# Reading a nanobody interface on an Actinomyces oxidoreductase

The starting design is a nanobody that sets all three CDR loops against the strands and neighbouring loops of an Actinomyces oxidoreductase, possibly a single domain of it. All structures and binding effects here are computed, not measured.

Target: MPLVSWEPLRGSADALDPVAEALGGDPSKSLLVQETAELAAVAASLGKPTQLIWQRLRRGIYHEAILSVEGVITLSDGRSFTDPTSAANAAQAVTDADGWRVWRVGVHGAHLGDLRDDLADRSF

Starting nanobody: QVQLVESGGGLVQVGGSLRLSCVVSGSISSLGLIGWYRQAPGKRREMVADILSSGFTDYAGSVKGRFTISRDNAKKTSYLQMNNVKPEDTGVYYCRLLFYGDYWGQGTQVTVSS

Modelled complex:
């Protein structure tokens, strides 16, 4: 009987990350798929195209974007992304941004991560 | 170094129209998000409309379909066209600029009379 479930079958099955195994063993791809689904859920809950702002006064950072109802973030230069971290990395030309913490819904709105977490809480 | 000055407020009859302007001056080469907010006596300041540098707009539900925000980047000016005004639109209207800073104007009074 082959491995495949999310339990530890460690006699013929390793304690593998099942999502990473399903996605070719790359945990980065698993995380991206999860972020894409989470962003789509947030976008659907907002129900309309929505402004995103990333601003840090002391760090000289200002970026605008639009989140579509379908979960696509489009930057001011026209580049589009289906997860917030890829959008943030592209906007600031970095590799280590946390898109769930940097993008706000409008000037006084929640961060995307807060909205994601609110939806997760409601599911329980 | 950056200043926002609102103008165009005043007295307007119910059902009438009024156009507010916000002029941004100072050492700033371009503008980010411009917003209009209002505060009625005894109430908290609330968002009315926002416009991104791209021209993308968002509105409070209470004004959607009646108010229109616009901007003229060459003049560093935003406009709030207020149509079909109601008594609940009475208040002080503030312009806000969000860019590398967060700047507010001093406000302009709008009074809707019957």
């Amino acid at each position: 009987m082959p491995l495949v479930s999310w339990e530890p079958l460690r006699g013929s099955a390793d304690a593998l990350d099942p999502v990473a195994e399903a996605l070719g063993g790359d945990p980065s791809k698993s995380l991206l798929v999860q972020e894409t689904a989470e962003l789509a859920a947030v976008a659907a809950s907002l129900g309309k195209p929505t402004q995103l702002i990333w601003q840090r006064l002391r760090r000289g950072i200002y970026h605008e974007a639009i989140l579509s109802v379908e979960g696509v973030i489009t930057l001011s230069d026209g580049r589009s992304f289906t997860d917030p971290t890829s959008a943030a990395n592209a906007a600031q030309a970095v590799t280590d941004a946390d898109g769930w913490r940097v993008w706000r819904v409008g000037v006084h709105g929640a961060h995307l991560g807060d909205l994601r977490d609110d939806l997760a809480d409601r599911s329980f | 170094q950056v200043q926002l000055v609102e103008s165009g407020g005043g007295l307007v009859q119910v059902g009438g129209s009024l156009r507010l302007s916000c002029v941004v001056s100072g050492s700033i080469s371009s503008l980010g998000l411009i917003g209009w907010y209002r505060q009625a006596p005894g109430k908290r300041r609330e968002m009315v409309a926002d416009i991104l540098s791209s021209g993308f707009t968002d509105y409070a539900g209470s004004v959607k379909g009646r108010f229109t925000i616009s901007r003229d980047n060459a003049k560093k000016t935003s406009y709030l066209q207020m149509n079909n005004v109601k008594p609940e639109d009475t208040g002080v209207y503030y312009c806000r600029l969000l860019f590398y800073g967060d700047y507010w104007g001093q406000g302009t009074q709008v009074t809707v009379s019957s």

Numbering is sequential along each chain, with no antibody scheme. Nanobody Leu33, in CDR1, rests on target Ile53 and Val107. CDR2 covers target Gln51, Glu64 and Ile66, while CDR3 lies along target Gln55 and Gly60 to Tyr62.

Each variant mutates the reference, the best design so far. Residues belong to the nanobody unless marked as the target's.

## Leu33→Tyr + Asp50→Tyr + Phe56→Ala + Tyr100→Val

What happens when all three loops change together? The variant is expected to be a far weaker binder, and has no reliable pose. It replaces Leu33 against target Ile53, enlarges position 50 beside target Gln51, and removes the rings that covered target Pro49 and Tyr62. No single mutation can be blamed.

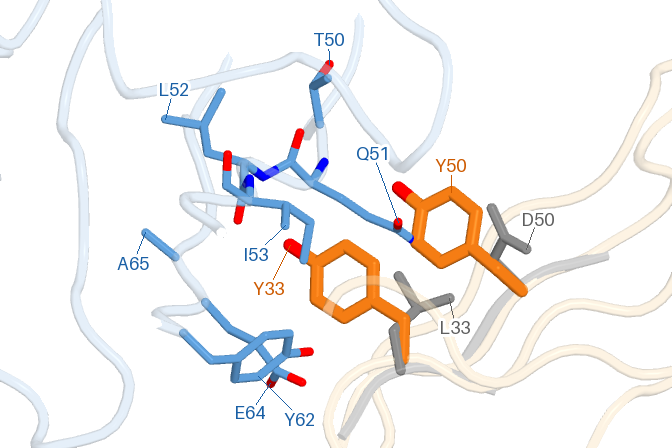
Leu33→Tyr and Asp50→Tyr overlaid on the earlier pose near target Gln51, Ile53 and Tyr62, with old side chains gray, new ones orange and target residues blue. Throughout, dashed lines are the polar contacts of just the one model drawn; only those that persist from model to model count as bonds in the text.

## Tyr100→Arg

How does a positive charge fare in CDR3? A far stronger binder is expected, and this becomes the reference. Tyrosine lay against target Gly60, Ile61 and Tyr62; arginine keeps only Gly60. Asp50 and the Ser54 backbone gain hydrogen bonds to target Gln51 and Glu64, respectively, while Asp58 loses its salt bridge to target Lys48. Arginine's own contacts do not explain the gain.

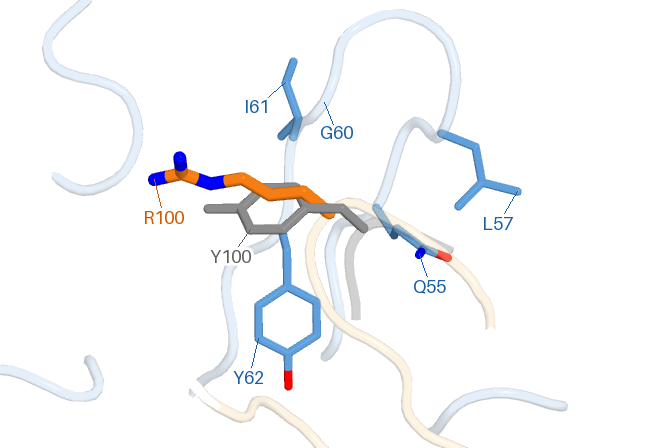
Tyr100→Arg beside target Gly60, Ile61 and Tyr62.

## Ser53→Thr + Phe56→Leu + Phe99→Tyr + Arg100→Phe

What comes of pairing modest substitutions with a ring at position 100? This is expected to be a much weaker binder, in a different pose. Thr53 still hydrogen-bonds to target Glu64, but Leu56 leaves target Pro49 and Ile66. Tyr99 abandons target Gln55 and Tyr62, and Phe100 lands on target Leu75, Asp77 and Ala91. The individual effects cannot be separated.

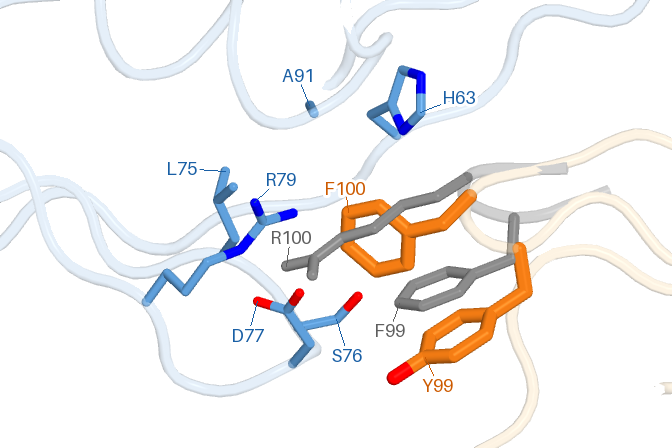
Arg100→Phe and Phe99→Tyr near target Leu75, Asp77 and Ala91, with the old binder overlaid on the new pose.

## Leu52→Ser

Can a small polar residue serve here in CDR2? The expectation is a far weaker binder. Leucine packed against target Gln51 and Glu64; serine hydrogen-bonds to Gln51 but loses Glu64. Leu33 also slips off target Ile53, and the bonds from Asp50 and Ser54 disappear. Nonpolar bulk probably supports the surrounding contacts.

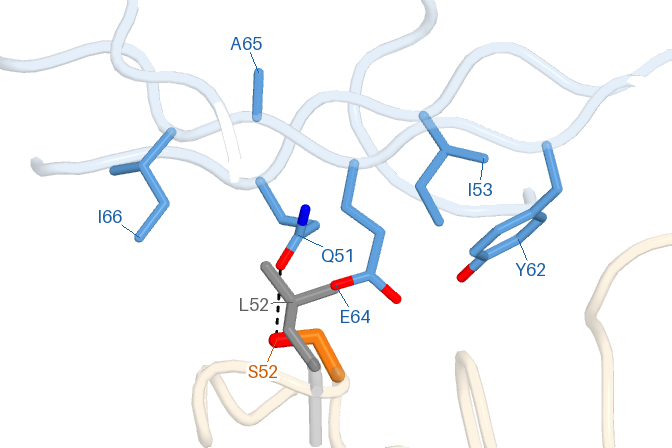
Leu52→Ser beside target Gln51 and Glu64.

## Gly32→Val

And a branched side chain in CDR1? It is expected to make a much weaker binder, with no dependable placement. Glycine only grazed target Tyr62 and Glu64, so the loop may need its small size or backbone freedom.

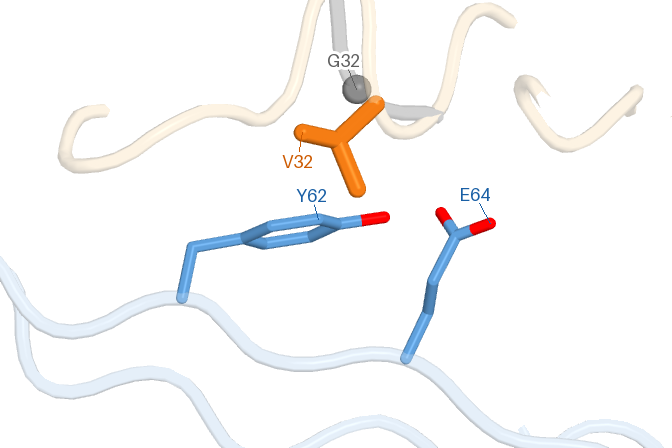
Gly32→Val overlaid on the earlier pose near target Tyr62 and Glu64.

## Arg96→Asn

Does removing a charge at the base of CDR3 matter? Expected binding stays about the same, and the reference stands. Arginine brushed target Val107 and His108; asparagine makes no lasting contact. Asp58 regains target Lys48 while the Phe99 and Gly101 backbones lose their bonds to target Gln55, changes that may offset each other.

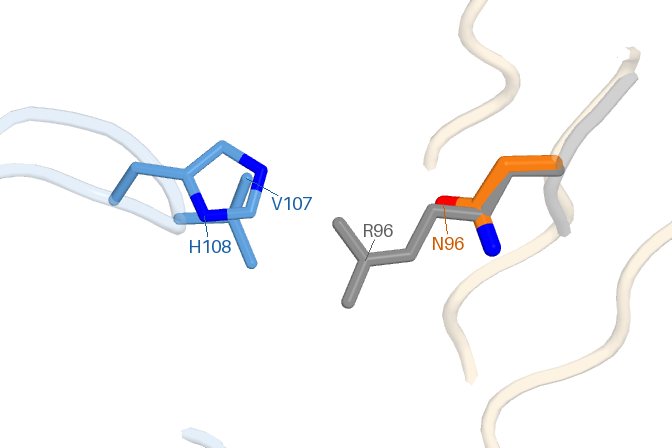
Arg96→Asn near target Val107 and His108.

## Asp50→Ser + Leu52→Ile + Phe56→Leu + Leu98→Phe

What about dropping a charge and reshaping three nonpolar side chains? The result is expected to be a stronger binder, and all four mutations enter the reference. Ser50 keeps the hydrogen bond to target Gln51, and Ile52 extends its packing to target Ile66. Leu56 holds phenylalanine's patch and adds a backbone bond to target Gln51. Phe98, like leucine, covers target Gln55 and Val107.

Asp58 recovers its salt bridge, though Ser54 loses its bond. A closer CDR2 fit is plausible, but the credit belongs to the set.

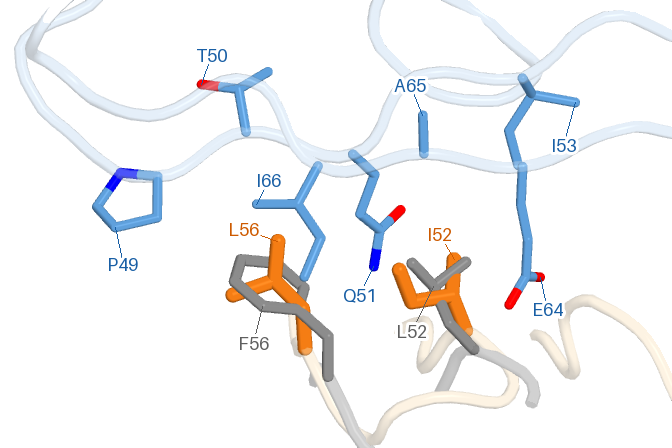
Phe56→Leu and Leu52→Ile beside target Pro49, Gln51, Glu64 and Ile66.

## Ile52→Phe

How does an aromatic ring suit position 52? A far weaker binder is expected. The ring trades target Glu64 and Ile66 for target Ile53 and Gly106. Ser54 gains contacts, but Ser50 and Leu56 lose their bonds to target Gln51. Given the serine result, this site seems to prefer a medium aliphatic side chain.

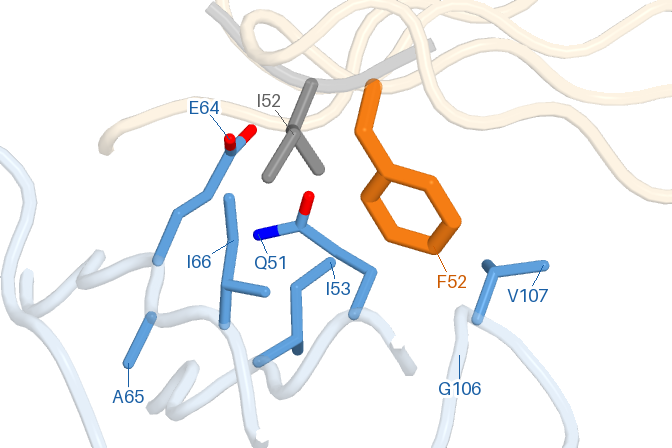
Ile52→Phe among target Gln51, Ile53, Ile66 and Gly106.

## Leu33→Asn + Ile52→Gly + Phe98→Leu + Arg100→Tyr

What if two CDR3 reversions accompany smaller residues in the other loops? This variant is expected to be a weaker binder. Asn33 keeps target Ile53 but loses Val107, and Gly52 scarcely reaches the target. Leu98 gives up target Gln55, while Tyr100 recovers target Ile61 and Tyr62. Ser50 and Leu56 lose their bonds to target Gln51. Thinner packing may contribute, though no mutation is isolated.

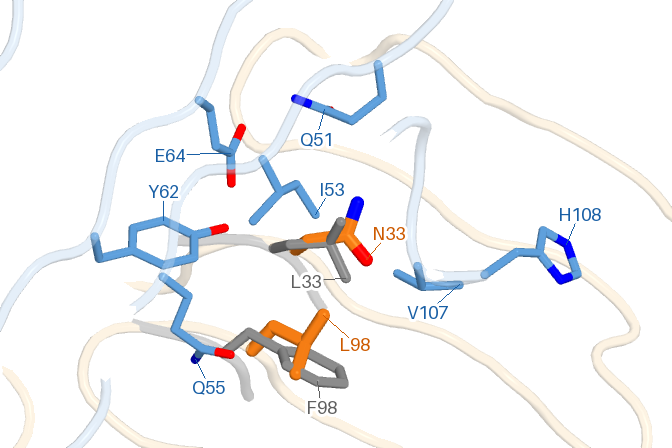
Leu33→Asn and Phe98→Leu near target Ile53, Gln55, Tyr62 and Val107.

## Gly101→Ser

What does a small side chain do here in CDR3? It gives what is expected to be a far weaker binder, without a trustworthy pose. Glycine's backbone bonded to target Gln55, perhaps in a shape that serine adopts less easily.

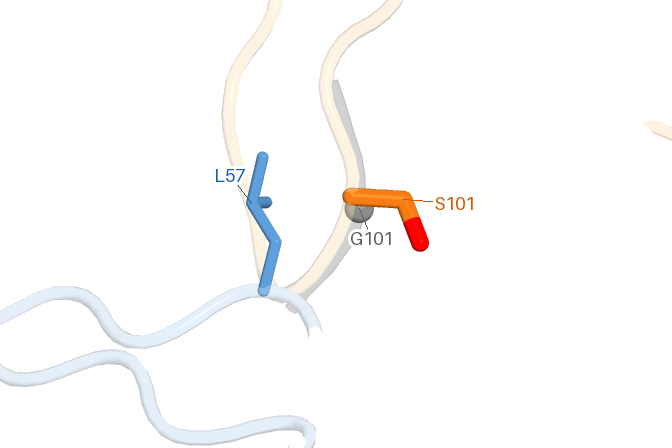
Gly101→Ser overlaid on the earlier pose near target Leu57.

## Phe99→Gly

How about adding a glycine to CDR3? Expect a much weaker binder, whose placement is uncertain. Phenylalanine lay against target Tyr62 and bonded to target Gln55 through its backbone. Glycine removes the aromatic packing and probably loosens the loop.

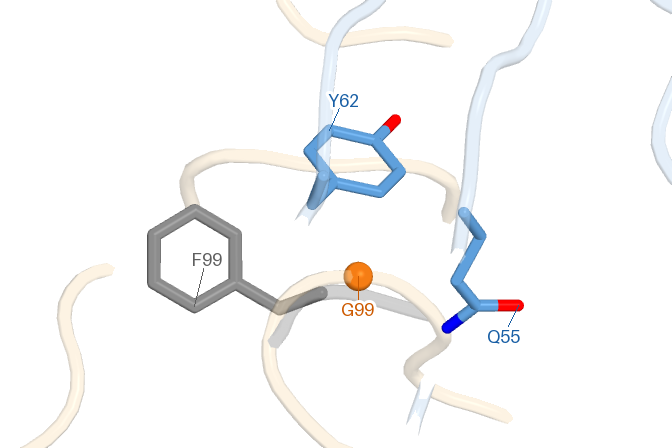
Phe99→Gly overlaid on the earlier pose near target Gln55 and Tyr62.

## Gly32→Tyr

Does an aromatic side chain behave differently from valine at position 32? It too is expected to yield a far weaker binder with no settled pose. Both results suggest that glycine's light touch on target Tyr62 and Glu64 does not mean there is room to fill.

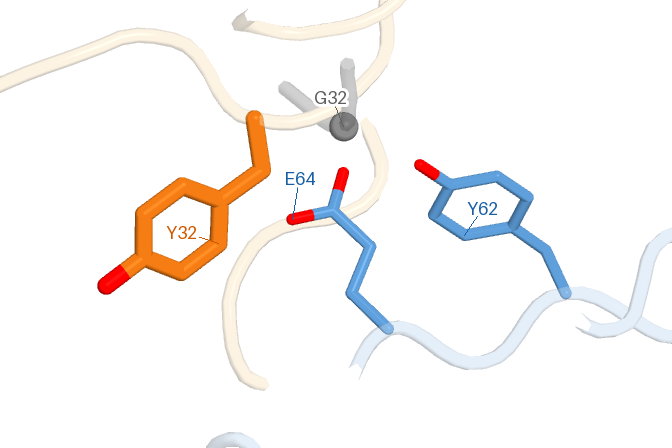
Gly32→Tyr near target Tyr62 and Glu64.

## Ile51→Val

What is one methylene group worth in CDR2? Without it, the nanobody is expected to be a far weaker binder. Either residue only skims target Gln51. Framework Met47 loses target His108, while Arg96 gains a bond to it and Phe98 reaches target Ile53. These shifts hardly explain so large a drop; isoleucine may support the nanobody's own fold.

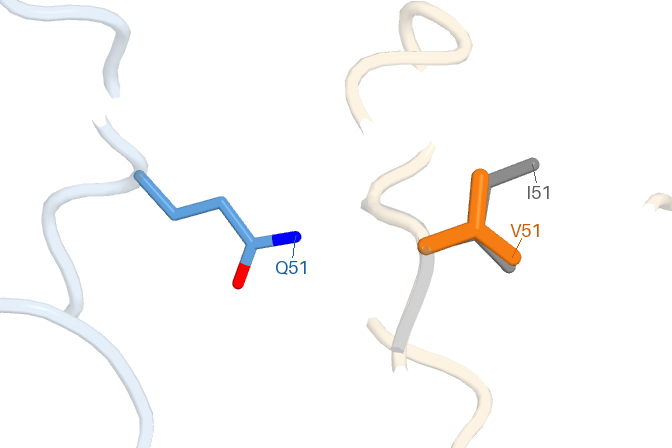
Ile51→Val near target Gln51.

## Ser53→Asp

Can a carboxylate stand in for this CDR2 hydroxyl? The variant is expected to be a much weaker binder, and no convincing pose emerges. Serine bonded to target Glu64 through both backbone and side chain. Aspartate cannot normally donate that side-chain bond, and probably repels the glutamate.

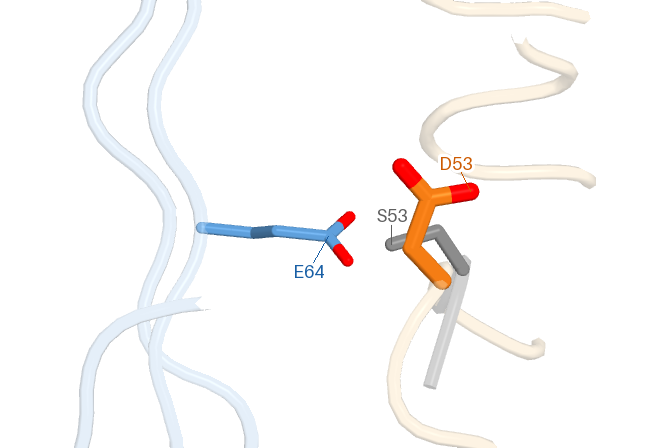
Ser53→Asp overlaid on the earlier pose near target Glu64.

## Arg100→Ile

How does a branched hydrophobic residue fare at position 100? A far weaker binder is expected, with its position unresolved. Arginine packed only on target Gly60, so contacts say little. Its charge or flexibility may suit this spot.

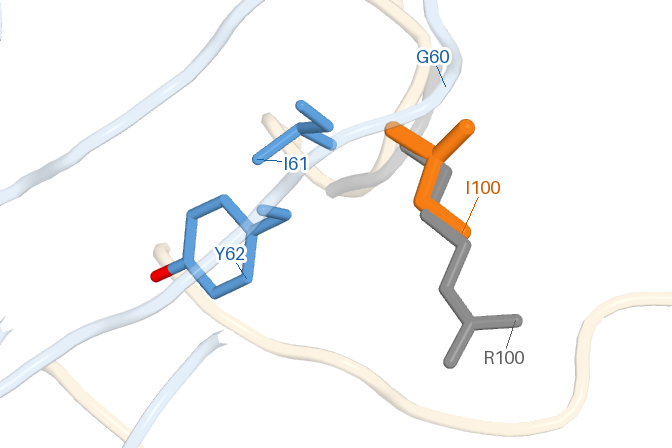
Arg100→Ile overlaid on the earlier pose near target Gly60, Ile61 and Tyr62.

## Ser50→Asp + Ile52→Leu + Phe98→Leu + Arg100→Gly

What follows from three reversions and a glycine? Together they are expected to make a far weaker binder. Asp50 leaves target Gln51, Leu52 moves to target Tyr62 and Val107, and Leu98 shifts to target Gly60 and Tyr62. Gly100 has no stable contact, and the framework loses target His108. The reverted residues all appeared in an earlier reference, which casts suspicion on glycine without isolating it.

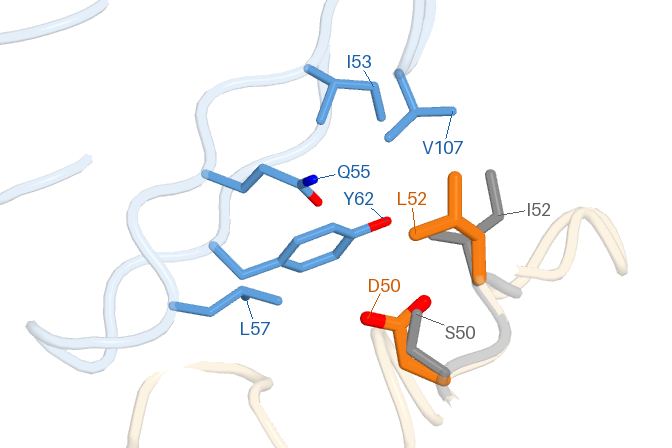
Ile52→Leu and Ser50→Asp near target Leu57, Tyr62 and Val107, with the old binder overlaid on the new pose.

## Leu33→Ile

Are these isomers interchangeable in CDR1? Isoleucine is expected to give a much weaker binder, lacking a credible pose. Leucine packed on target Ile53 and Val107 and made a backbone bond to target Tyr62. Branching closer to the backbone may disturb that arrangement.

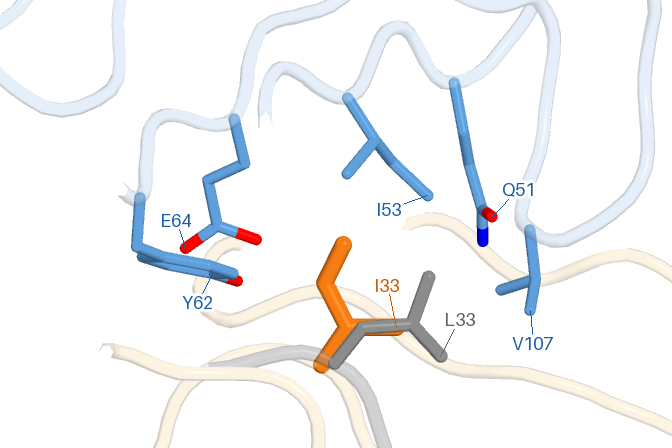
Leu33→Ile near target Ile53, Tyr62 and Val107.

## Phe98→Gln

What does an amide offer in place of this CDR3 ring? The variant is expected to be a weaker binder. Glutamine gains a hydrogen bond to target Gln55 but loses target Val107. Nonpolar cover for that valine appears to be worth more than the new bond.

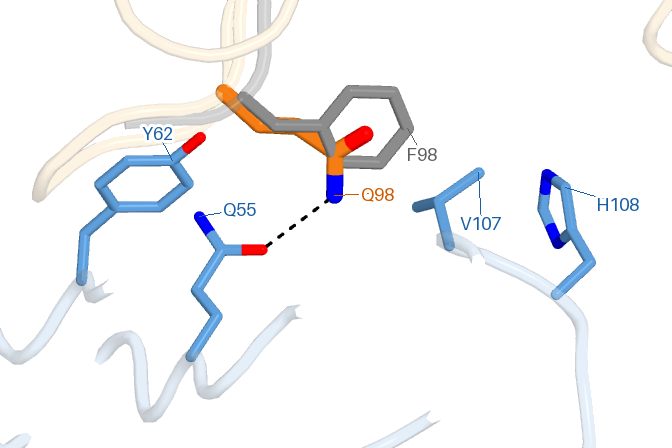
Phe98→Gln near target Gln55 and Val107.

## Arg96→Lys

What happens when position 96 keeps its charge but changes shape? A stronger binder is expected, and lysine joins the reference. Arginine just touched target His108, and lysine has no persistent target contact. Met47 gains packing on target Val107, and Asp102 bonds to target Gln55. Since asparagine changed little, the benefit may come indirectly from a slimmer side chain that stays positive.

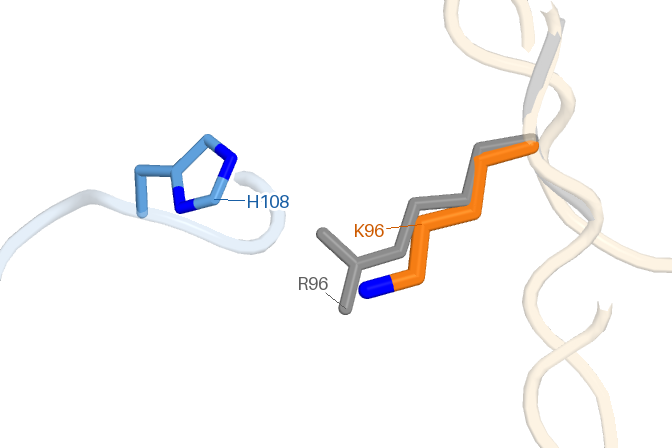
Arg96→Lys near target His108.

## The resulting design

The best design carries Asp50→Ser + Leu52→Ile + Phe56→Leu + Arg96→Lys + Leu98→Phe + Tyr100→Arg. It is expected to be a far stronger binder than the start, and its interface is modelled with confidence.

Final nanobody: QVQLVESGGGLVQVGGSLRLSCVVSGSISSLGLIGWYRQAPGKRREMVASIISSGLTDYAGSVKGRFTISRDNAKKTSYLQMNNVKPEDTGVYYCKLFFRGDYWGQGTQVTVSS

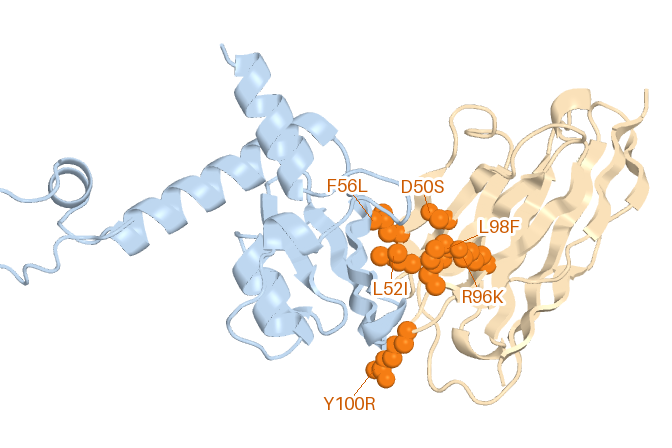
The final complex, with the target pale blue, the nanobody pale orange and side chains that differ from the start as orange spheres.

## What this target wants

The predictions favor nonpolar cover for target Ile53 and Val107 from Leu33, joined at Val107 by Phe98, with Phe99 against target Tyr62. In CDR2 they favor a medium aliphatic residue at 52, Leu56 over target Pro49 to Gln51, and serines at 50 and 53 to bond with target Gln51 and Glu64. Ser50, Ile52, Leu56 and Phe98 were gained only as a group.

Around this core, Tyr37 and Met47 meet target His108, Asp58 pairs with target Lys48, and Asp102 bonds to target Gln55. Arg100, Lys96 and Ile51 are favored for reasons their direct contacts leave open.

The predictions discourage replacing Gly32 or Gly101, stripping the ring from 99, placing isoleucine at 33 or 100, or putting an acid opposite target Glu64. They also disfavor a ring at 52, and trading nonpolar packing at 52 or 98 for a hydrogen bond.